# Designing a minibinder for a beta-galactosidase subunit

This site asks a binder to cover greasy leucines and aromatic rings while accommodating the charged side chains and backbone groups beside them, which give up water when a partner arrives. The target is the beta subunit of a Spirochaetia beta-galactosidase, or possibly one domain of it. All structures here are computed, and each change in binding reflects a model's assessment of the interface, not a measurement.

Target sequence: MLLDLLDNLEWYRLLHPKMQTVIDILDRSLPYEDAVGQHRVDNLSYQILTYMTDEQGVMQSAAERQLHVMLEGEELFSLQDDGQPLVVARFTVSSFVLVAKGEVYRHQQVLNTSCAVKKVVFRLPESEL

Starting binder: RDPYRRPGPLPIGNDASLAEVAELMLDVGIRMPDLSRREIDHAFAAAYRTLDGITDPATYARIERKIDAWEAEVARR

Predicted starting complex, target first:
Amino acid sequence: MLLDLLDNLEWYRLLHPKMQTVIDILDRSLPYEDAVGQHRVDNLSYQILTYMTDEQGVMQSAAERQLHVMLEGEELFSLQDDGQPLVVARFTVSSFVLVAKGEVYRHQQVLNTSCAVKKVVFRLPESEL
Amino acid sequence: RDPYRRPGPLPIGNDASLAEVAELMLDVGIRMPDLSRREIDHAFAAAYRTLDGITDPATYARIERKIDAWEAEVARR
Repeated sequence: MLLDLLDNLEWYRLLHPKMQTVIDILDRSLPYEDAVGQHRVDNLSYQILTYMTDEQGVMQSAAERQLHVMLEGEELFSLQDDGQPLVVARFTVSSFVLVAKGEVYRHQQVLNTSCAVKKVVFRLPESEL
Repeated sequence: RDPYRRPGPLPIGNDASLAEVAELMLDVGIRMPDLSRREIDHAFAAAYRTLDGITDPATYARIERKIDAWEAEVARR
């Protein structure tokens, strides 16, 4: 797991061939206007998610490399290792989170007060290098 | 090093993920000889920022050596 400022995303451009497409989509604010669900642009897959945060949150495993960008709201985001938080971060509209394939994370968890979250999750599989 | 080390908060992550990101950026940079100066500068900025977040000394030294080797190669081109 890596969290950095969204303003620094362009420094990671070489991380994936579709990273420039991600940057272009975000610069055009497309995910903010997109409906909830699955989307595909220029062979880049992404999902728009909405939910309310709560105390427990949700545990998930990344089937492939993912890039999370917060569009609205905030959440606690943590990398899990054997049911324990290894890395814990505040995930807000100023940041992105990169999740490696096979990593287990907890999200949808209250940071301050329960709130509505809208975020985009881009899929960036290694086979596209 | 000053052009590649940017002010501000470091990335948050585990050492394995920070090292993997740095290695991927450097490995792609080696395989793409036609990179612009801006693209090279961005790759080094990302690599140095992830390096500076690494806490394990052996992992830090390994990534630092890879950055130095790539920097030397870029200087030859």

The 77-residue binder meets the target mainly through an opening loop and its first two helices. Each variant is made from, and compared with, the incumbent, the best design so far. Edits always refer to binder residues.

## 1. Pro11Thr and Ile12Tyr

In the opening loop, Pro11 rests on target Leu2 and Asp4, while Ile12 lies against target Leu3, their backbones hydrogen-bonded. What do Pro11Thr and Ile12Tyr do?

Result: Predicted affinity is about the same, and the incumbent stays. Thr11 keeps only the Leu2 contact. Tyr12 preserves the packing and the backbone bond, which plausibly depends little on the side chain.

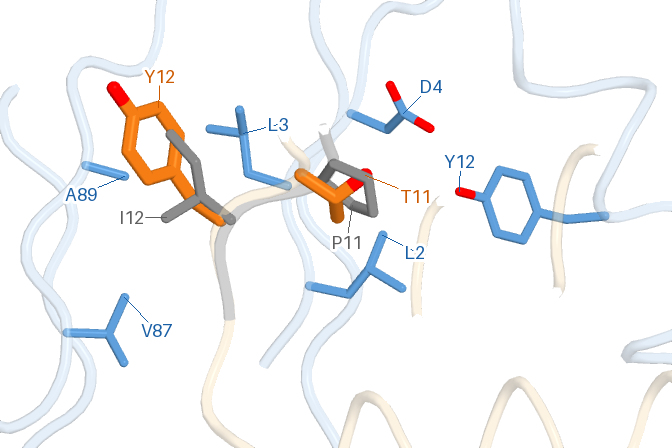
Pro11Thr and Ile12Tyr by target Leu2, Leu3 and Asp4, with old side chains gray, new ones orange and target residues blue. Each close-up shows one of several predicted models, with close polar atoms joined by dashes; some don't hold up in repeat predictions, and the text doesn't count them.

## 2. Met25Leu and Ala43Tyr

Met25 in helix 1 nestles against target Tyr12, Leu14 and Leu15; Ala43 in helix 2 grazes target Trp11 and Leu14. How do Met25Leu and Ala43Tyr fare?

Result: The modelled interface deteriorates. Both new residues merely brush Trp11, and binder Leu35, Arg38 and His42 lose contacts with target Leu14 or Glu10. Leucine's shape or tyrosine's bulk may disturb the seating of the helices.

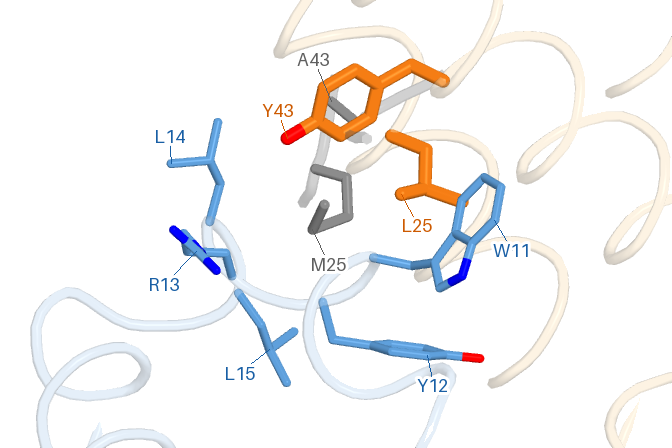
Met25Leu and Ala43Tyr beside target Trp11 through Leu15.

## 3. Asn14Arg and His42Leu

Loop residue Asn14 hydrogen-bonds to the backbone of target Met1 and touches target Leu79; His42 in helix 2 covers target Glu10 and Trp11. What follows from Asn14Arg and His42Leu?

Result: Predicted affinity is far lower, and the binder cannot be placed reliably. Losing the compact, hydrogen-bonding asparagine is one possible cause, but neither edit is isolated.

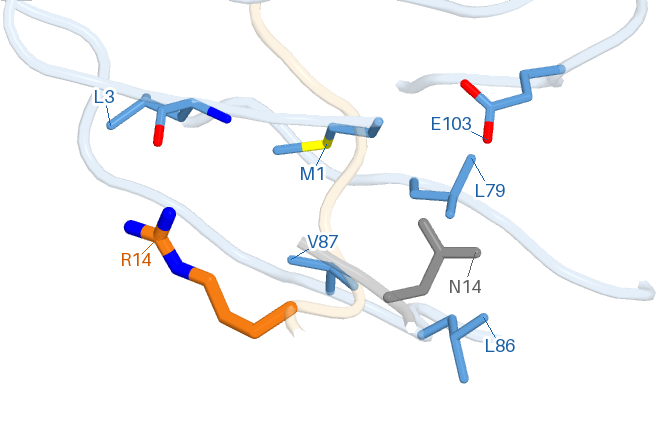
Asn14Arg, overlaid on the incumbent's pose, near target Met1 and Leu79.

## 4. Pro11Lys and Leu18Ile

Pro11 touches target Leu2 and Asp4, and Leu18 in helix 1 shares that leucine. What is the effect of Pro11Lys with Leu18Ile?

Result: The variant is predicted to bind much more weakly. Lys11 touches only Asp4, Ile18 scarcely reaches Leu2, and binder Ile12, Asn14 and Val21 lose packing. Replacing rigid proline with a long, charged residue may unsettle the loop.

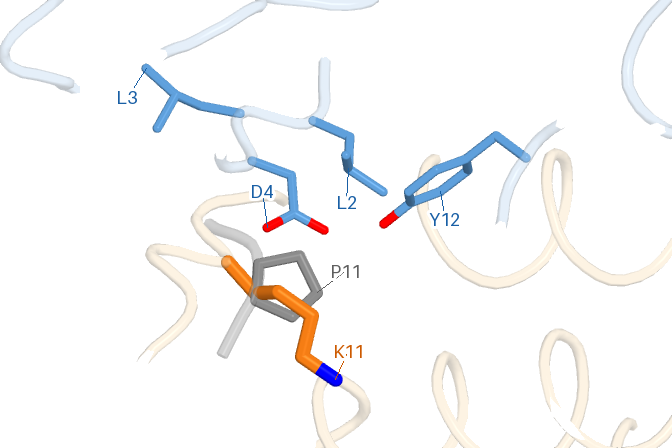
Pro11Lys beside target Leu2, Leu3 and Asp4.

## 5. Gly13Tyr and Ser17Ile

Loop residue Gly13 skims target Met1, Leu2 and Val87. Ser17 in helix 1 touches Met1 and hydrogen-bonds to its backbone and to target Glu103. How do Gly13Tyr and Ser17Ile compare?

Result: The predicted effect is strongly negative, with no dependable binding geometry. The added bulk may crowd the start of the target chain, or the loop may need glycine's flexibility.

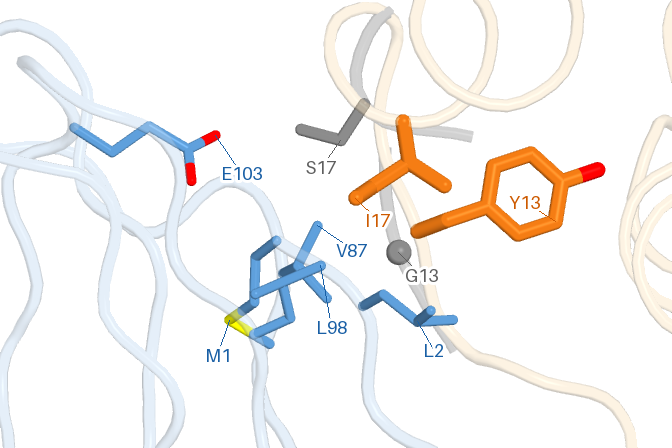
Gly13Tyr and Ser17Ile near target Met1, Val87 and Glu103.

## 6. Leu24Val and Glu39Leu

Leu24 in helix 1 leans on target Leu15, while Glu39 in helix 2 just reaches target Arg13 and Leu14. What happens with Leu24Val and Glu39Leu?

Result: This pair is far inferior by the score, and its placement is uncertain. Valine may be too short to cover Leu15, though no contacts are available to confirm this.

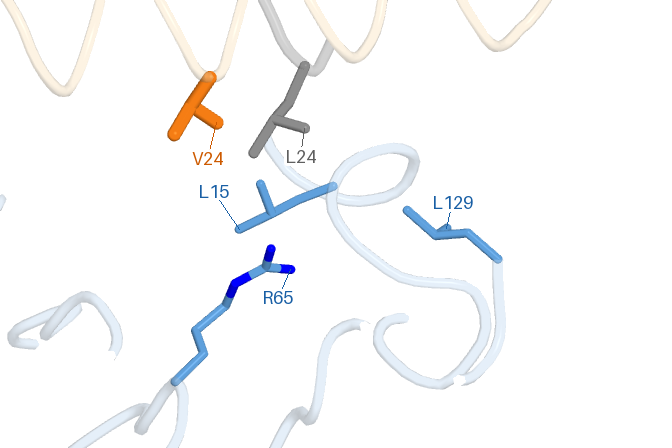
Leu24Val near target Leu15 and Arg65.

## 7. Ala46Trp and Thr50Leu

In helix 2, Ala46 sits against target Trp11 and Tyr12, and Thr50 lightly touches target Leu2 and Tyr12. What comes of Ala46Trp and Thr50Leu?

Result: Predicted affinity hardly moves. Trp46 adds contact with target Asn8 and a hydrogen bond to Tyr12, while Leu50 stays marginal. Binder Arg38, His42 and Ala45 lose contacts with target Glu10 or Trp11, so gains and losses may cancel.

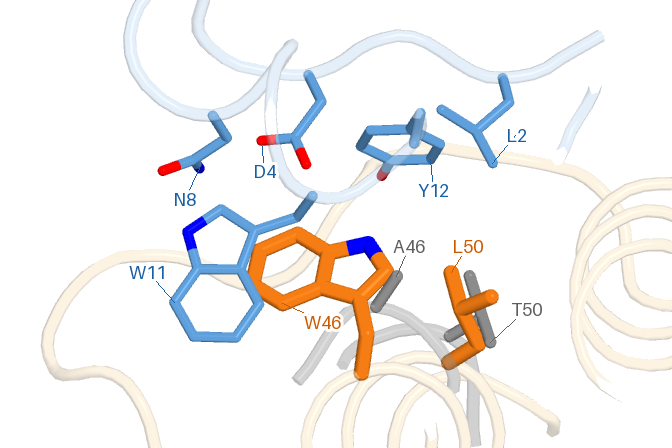
Ala46Trp and Thr50Leu by target Asn8, Trp11 and Tyr12.

## 8. Ser17Val and Met25Ile

Ser17 hydrogen-bonds to target Met1 and Glu103, and Met25 covers target Tyr12, Leu14 and Leu15. How does the design respond to Ser17Val and Met25Ile?

Result: The modelled interface improves, and this variant becomes the incumbent. Val17 touches Met1 without serine's hydrogen bonds, while binder Asn14 gains a backbone-to-backbone bond there. Ile25 keeps methionine's partners, perhaps with less flexibility to lose on binding, but the credit cannot be divided.

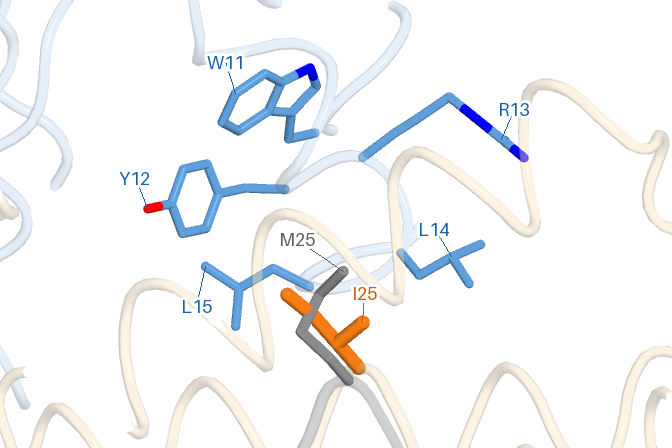
Met25Ile against target Tyr12, Leu14 and Leu15.

## 9. Arg38Lys and Ala43Ile

In helix 2, Arg38 forms a salt bridge with target Glu10, and Ala43 grazes target Trp11 and Leu14. What do Arg38Lys and Ala43Ile bring?

Result: Predicted affinity is lower. Lys38 makes no lasting contact, and binder Glu39 leaves target Arg13, although Ile43 and binder Met32 now meet Leu14. The lost bridge or the extra bulk at position 43 could be responsible.

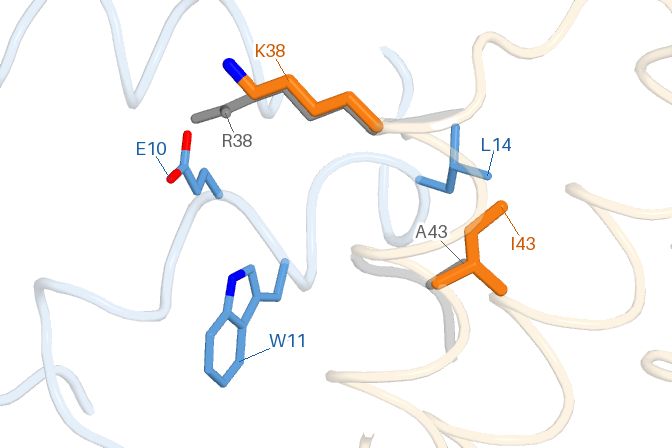
Arg38Lys and Ala43Ile near target Glu10, Trp11 and Leu14.

## 10. Arg5Val and Val17Lys

Arg5 in the opening loop has no regular partner, and Val17 rests on target Met1. Where do Arg5Val and Val17Lys lead?

Result: Much weaker binding is predicted. Val5 remains unengaged and Lys17 forms a salt bridge with target Glu103, but the Met1 packing goes, as does binder Asn14's backbone-to-backbone bond. A charge pair seems a poor substitute for a close fit here.

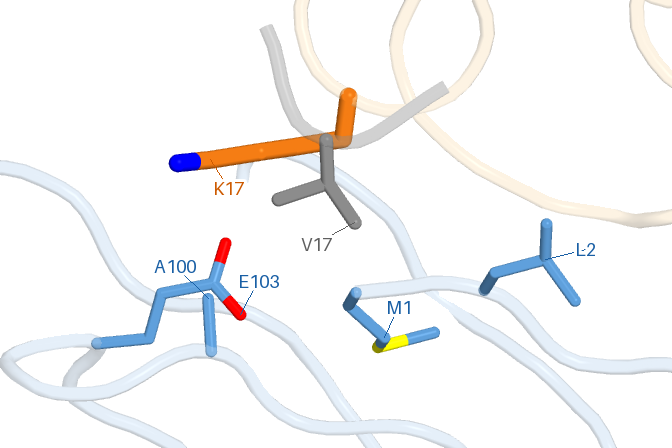
Val17Lys beside target Met1 and Glu103.

## 11. Val17Ser and Ala45Ile

Val17 contacts target Met1, and Ala45 in helix 2 contacts target Trp11. What is the outcome of Val17Ser with Ala45Ile?

Result: The variant is predicted to bind more tightly, and both edits are carried forward. Ser17 regains its hydrogen bonds to target Met1 and Glu103, though binder Asn14's backbone-to-backbone bond goes. Ile45 may cover the tryptophan ring more fully than alanine; either edit could account for the gain.

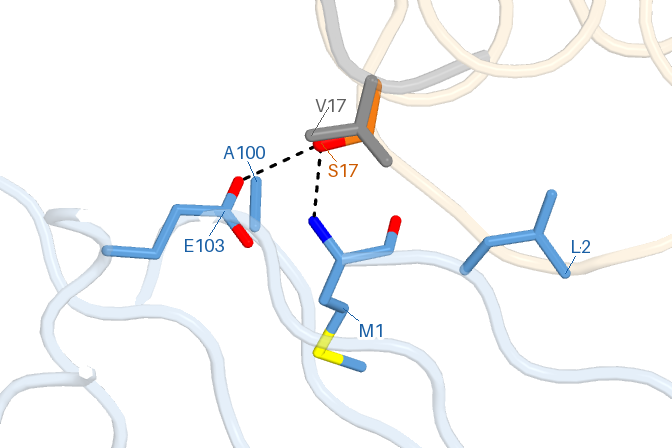
Val17Ser beside target Met1 and Glu103.

## 12. Asn14Phe and Arg49Tyr

Asn14 engages target Met1 and Leu79. Arg49 in helix 2 lies on target Trp11 and forms a salt bridge with target Asp4. How do Asn14Phe and Arg49Tyr perform?

Result: The variant is far inferior by the score, with no trustworthy arrangement of the complex. A likely reason is that these aromatic side chains can reproduce neither asparagine's hydrogen bond nor arginine's charge.

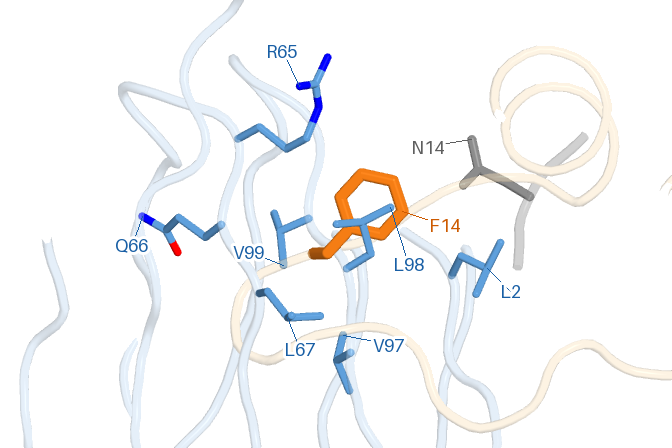
Asn14Phe, overlaid on the incumbent's pose, near target Leu2, Leu67 and Leu98.

## 13. Leu18Glu and Ala43Gly

Leu18 presses on target Leu2, while Ala43 borders target Trp11 and Leu14. What do Leu18Glu and Ala43Gly change?

Result: Predicted affinity falls sharply, and the binder's position is unresolved. Charge beside a greasy leucine could be costly, and glycine may also loosen helix 2.

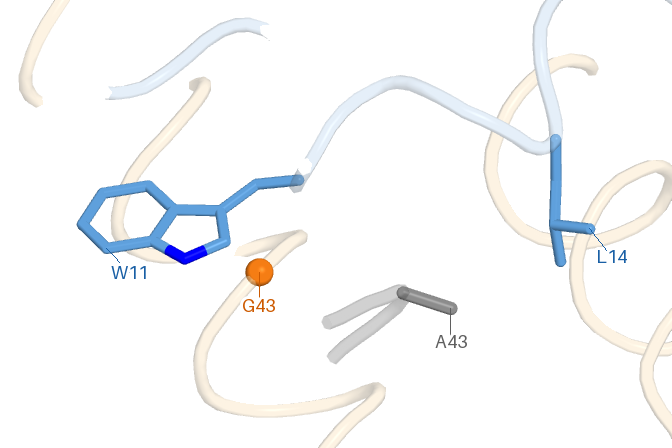
Ala43Gly, overlaid on the incumbent's pose, near target Trp11 and Leu14.

## 14. Leu18Ile and Ile45Met

Leu18 meets target Leu2, and Ile45 meets target Trp11. How does Leu18Ile fare with Ile45Met?

Result: The predicted effect is neutral. Both residues keep their partners; binder Pro11 leaves Leu2, and binder Asn14 gains a backbone bond to target Met1. Both positions appear to accept a similar hydrophobic residue, which casts suspicion on Pro11Lys in variant 4.

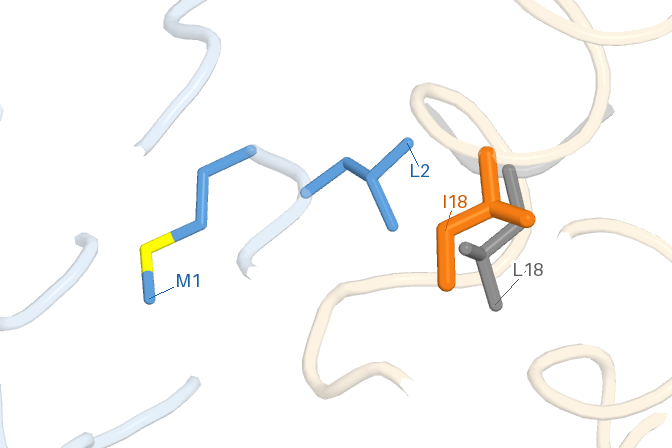
Leu18Ile beside target Met1 and Leu2.

## 15. Leu18Ile and Arg38Glu

With Leu18 on target Leu2 and Arg38 paired with target Glu10, what happens when Leu18Ile accompanies the charge reversal Arg38Glu?

Result: The variant is about level with the incumbent by the score. Ile18 holds Leu2, Glu38 has no stable partner, and binder Ala43 settles against target Leu14. The Glu10 bridge seems dispensable, hinting that Ala43Ile contributes to the loss in variant 9.

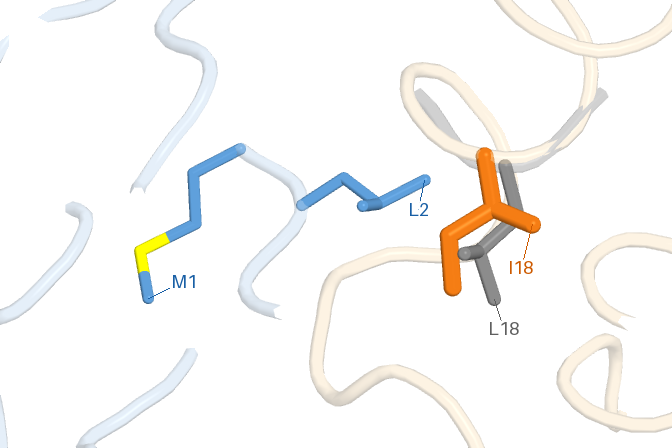
Leu18Ile with target Met1 and Leu2.

## 16. Glu39Leu and His42Tyr

In the incumbent, Glu39 forms a salt bridge with target Arg13, and His42 covers target Glu10 and Trp11. What do Glu39Leu and His42Tyr do?

Result: Predicted binding is essentially unchanged. Both residues retain their packing, while the bridges to Arg13 and Glu10 disappear. Shape may matter more than charge along this edge, and Leu24Val becomes the likelier culprit in variant 6.

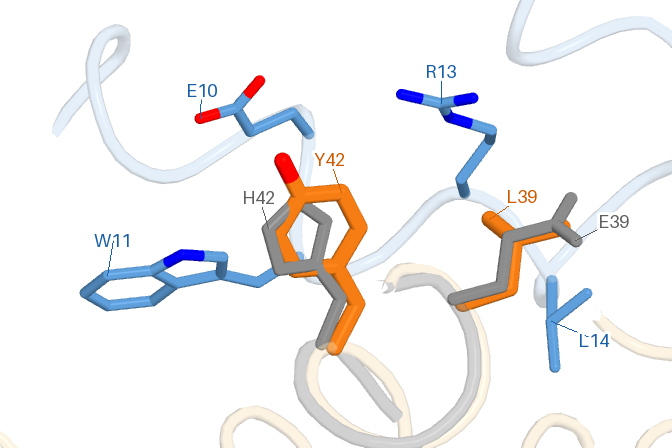
Glu39Leu and His42Tyr by target Glu10, Trp11 and Arg13.

## 17. Gly53Ala and Trp70Phe

Neither Gly53 in helix 2 nor Trp70 in helix 3 consistently touches the target. What follows from Gly53Ala and Trp70Phe?

Result: Predicted affinity is higher, making this the incumbent. Neither new residue engages the target, and binder Glu39 loses its bridge to target Arg13, so contacts do not explain the gain. Alanine may steady the helix, or phenylalanine may suit the binder's own packing.

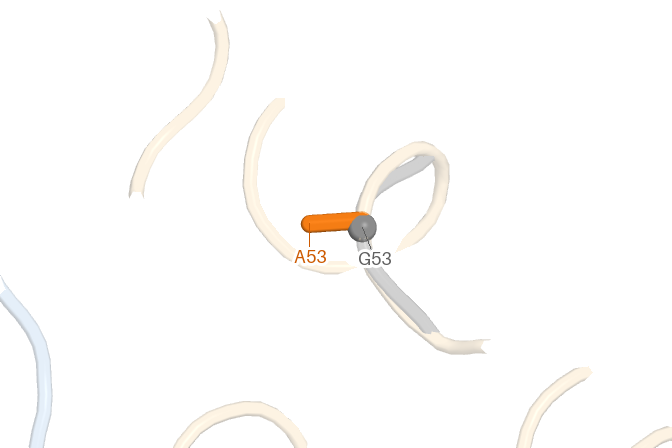
Gly53Ala, with no target residue near enough to draw.

## 18. Met32Glu and Thr50Leu

Met32, in the loop after helix 1, has no persistent target contact, and Thr50 skims target Leu2 and Tyr12. How do Met32Glu and Thr50Leu compare?

Result: The modelled interface is about as good as before. Glu32 stays unengaged. Leu50 now sits against Leu2 and Tyr12, but binder Ala46 loses Tyr12, perhaps an even trade.

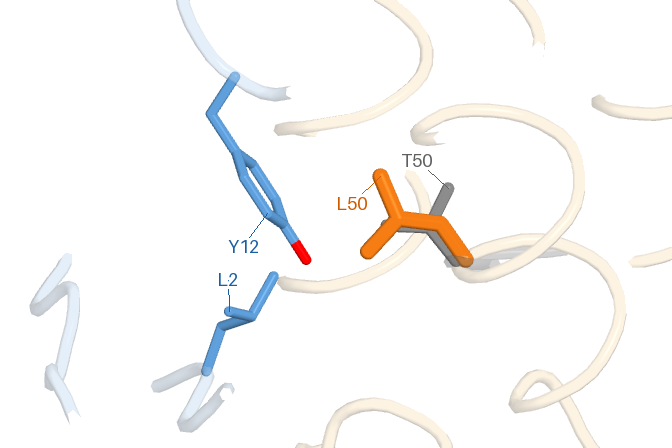
Thr50Leu beside target Leu2 and Tyr12.

## 19. Arg6Gln and Val28Ala

Loop residue Arg6 lies on target Trp11, and Val28 in helix 1 touches target Leu14. What is the effect of Arg6Gln and Val28Ala?

Result: Predicted affinity is similar, and the incumbent stays. Gln6 still meets Trp11. Ala28 hardly reaches Leu14, but binder Met32 now contacts it, possibly compensating.

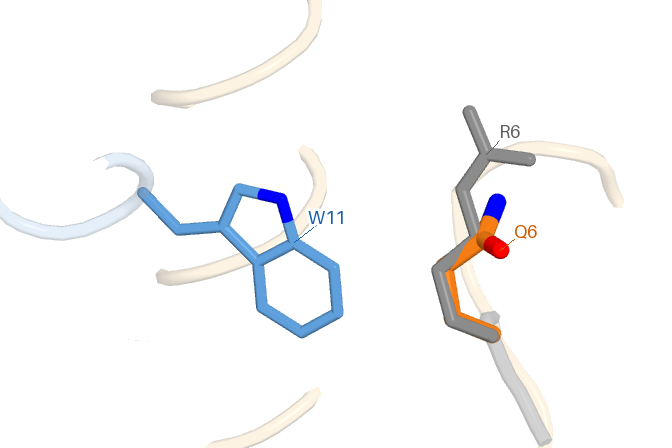
Arg6Gln beside target Trp11.

## What does this target want from a binder?

The best design is variant 17, far superior to the start by the score and with a confidently modelled interface. It carries Met25Ile, Ala45Ile, Gly53Ala and Trp70Phe.

Final binder: RDPYRRPGPLPIGNDASLAEVAELILDVGIRMPDLSRREIDHAFIAAYRTLDAITDPATYARIERKIDAFEAEVARR

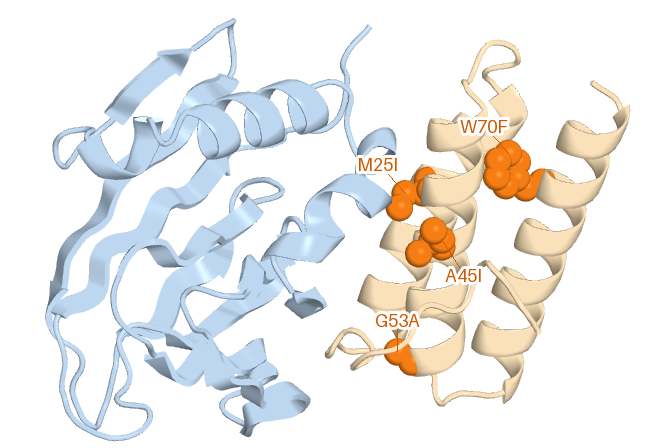
The final complex, with the target pale blue, the binder pale orange and side chains that differ from the start as orange spheres.

The predictions favor well-fitted hydrophobic cover. Binder Leu18, Val21, Leu24 and Ile25 spread over target Leu2, Tyr12, Leu14 and Leu15, while binder His42, Ile45, Ala46 and Arg49 surround target Trp11, with Arg49 also pairing with target Asp4. Isoleucine at binder position 18, tyrosine at 42 and methionine at 45 appear acceptable.

At the start of the target chain, they favor a close, partly polar fit: binder Pro11 and Gly13 in the loop, a backbone hydrogen bond from position 12, asparagine at 14 and a small residue at 17. Salt bridges to target Glu10 and Arg13 seem optional, and positions away from the interface deserve attention too.

Because the edits come in pairs, the warnings are tentative. The predictions disfavor long or charged residues at binder positions 11, 17 and 18, bulk at 13 and 14, a shorter side chain at 24, leucine at 25, and replacing Ala43 or Arg49.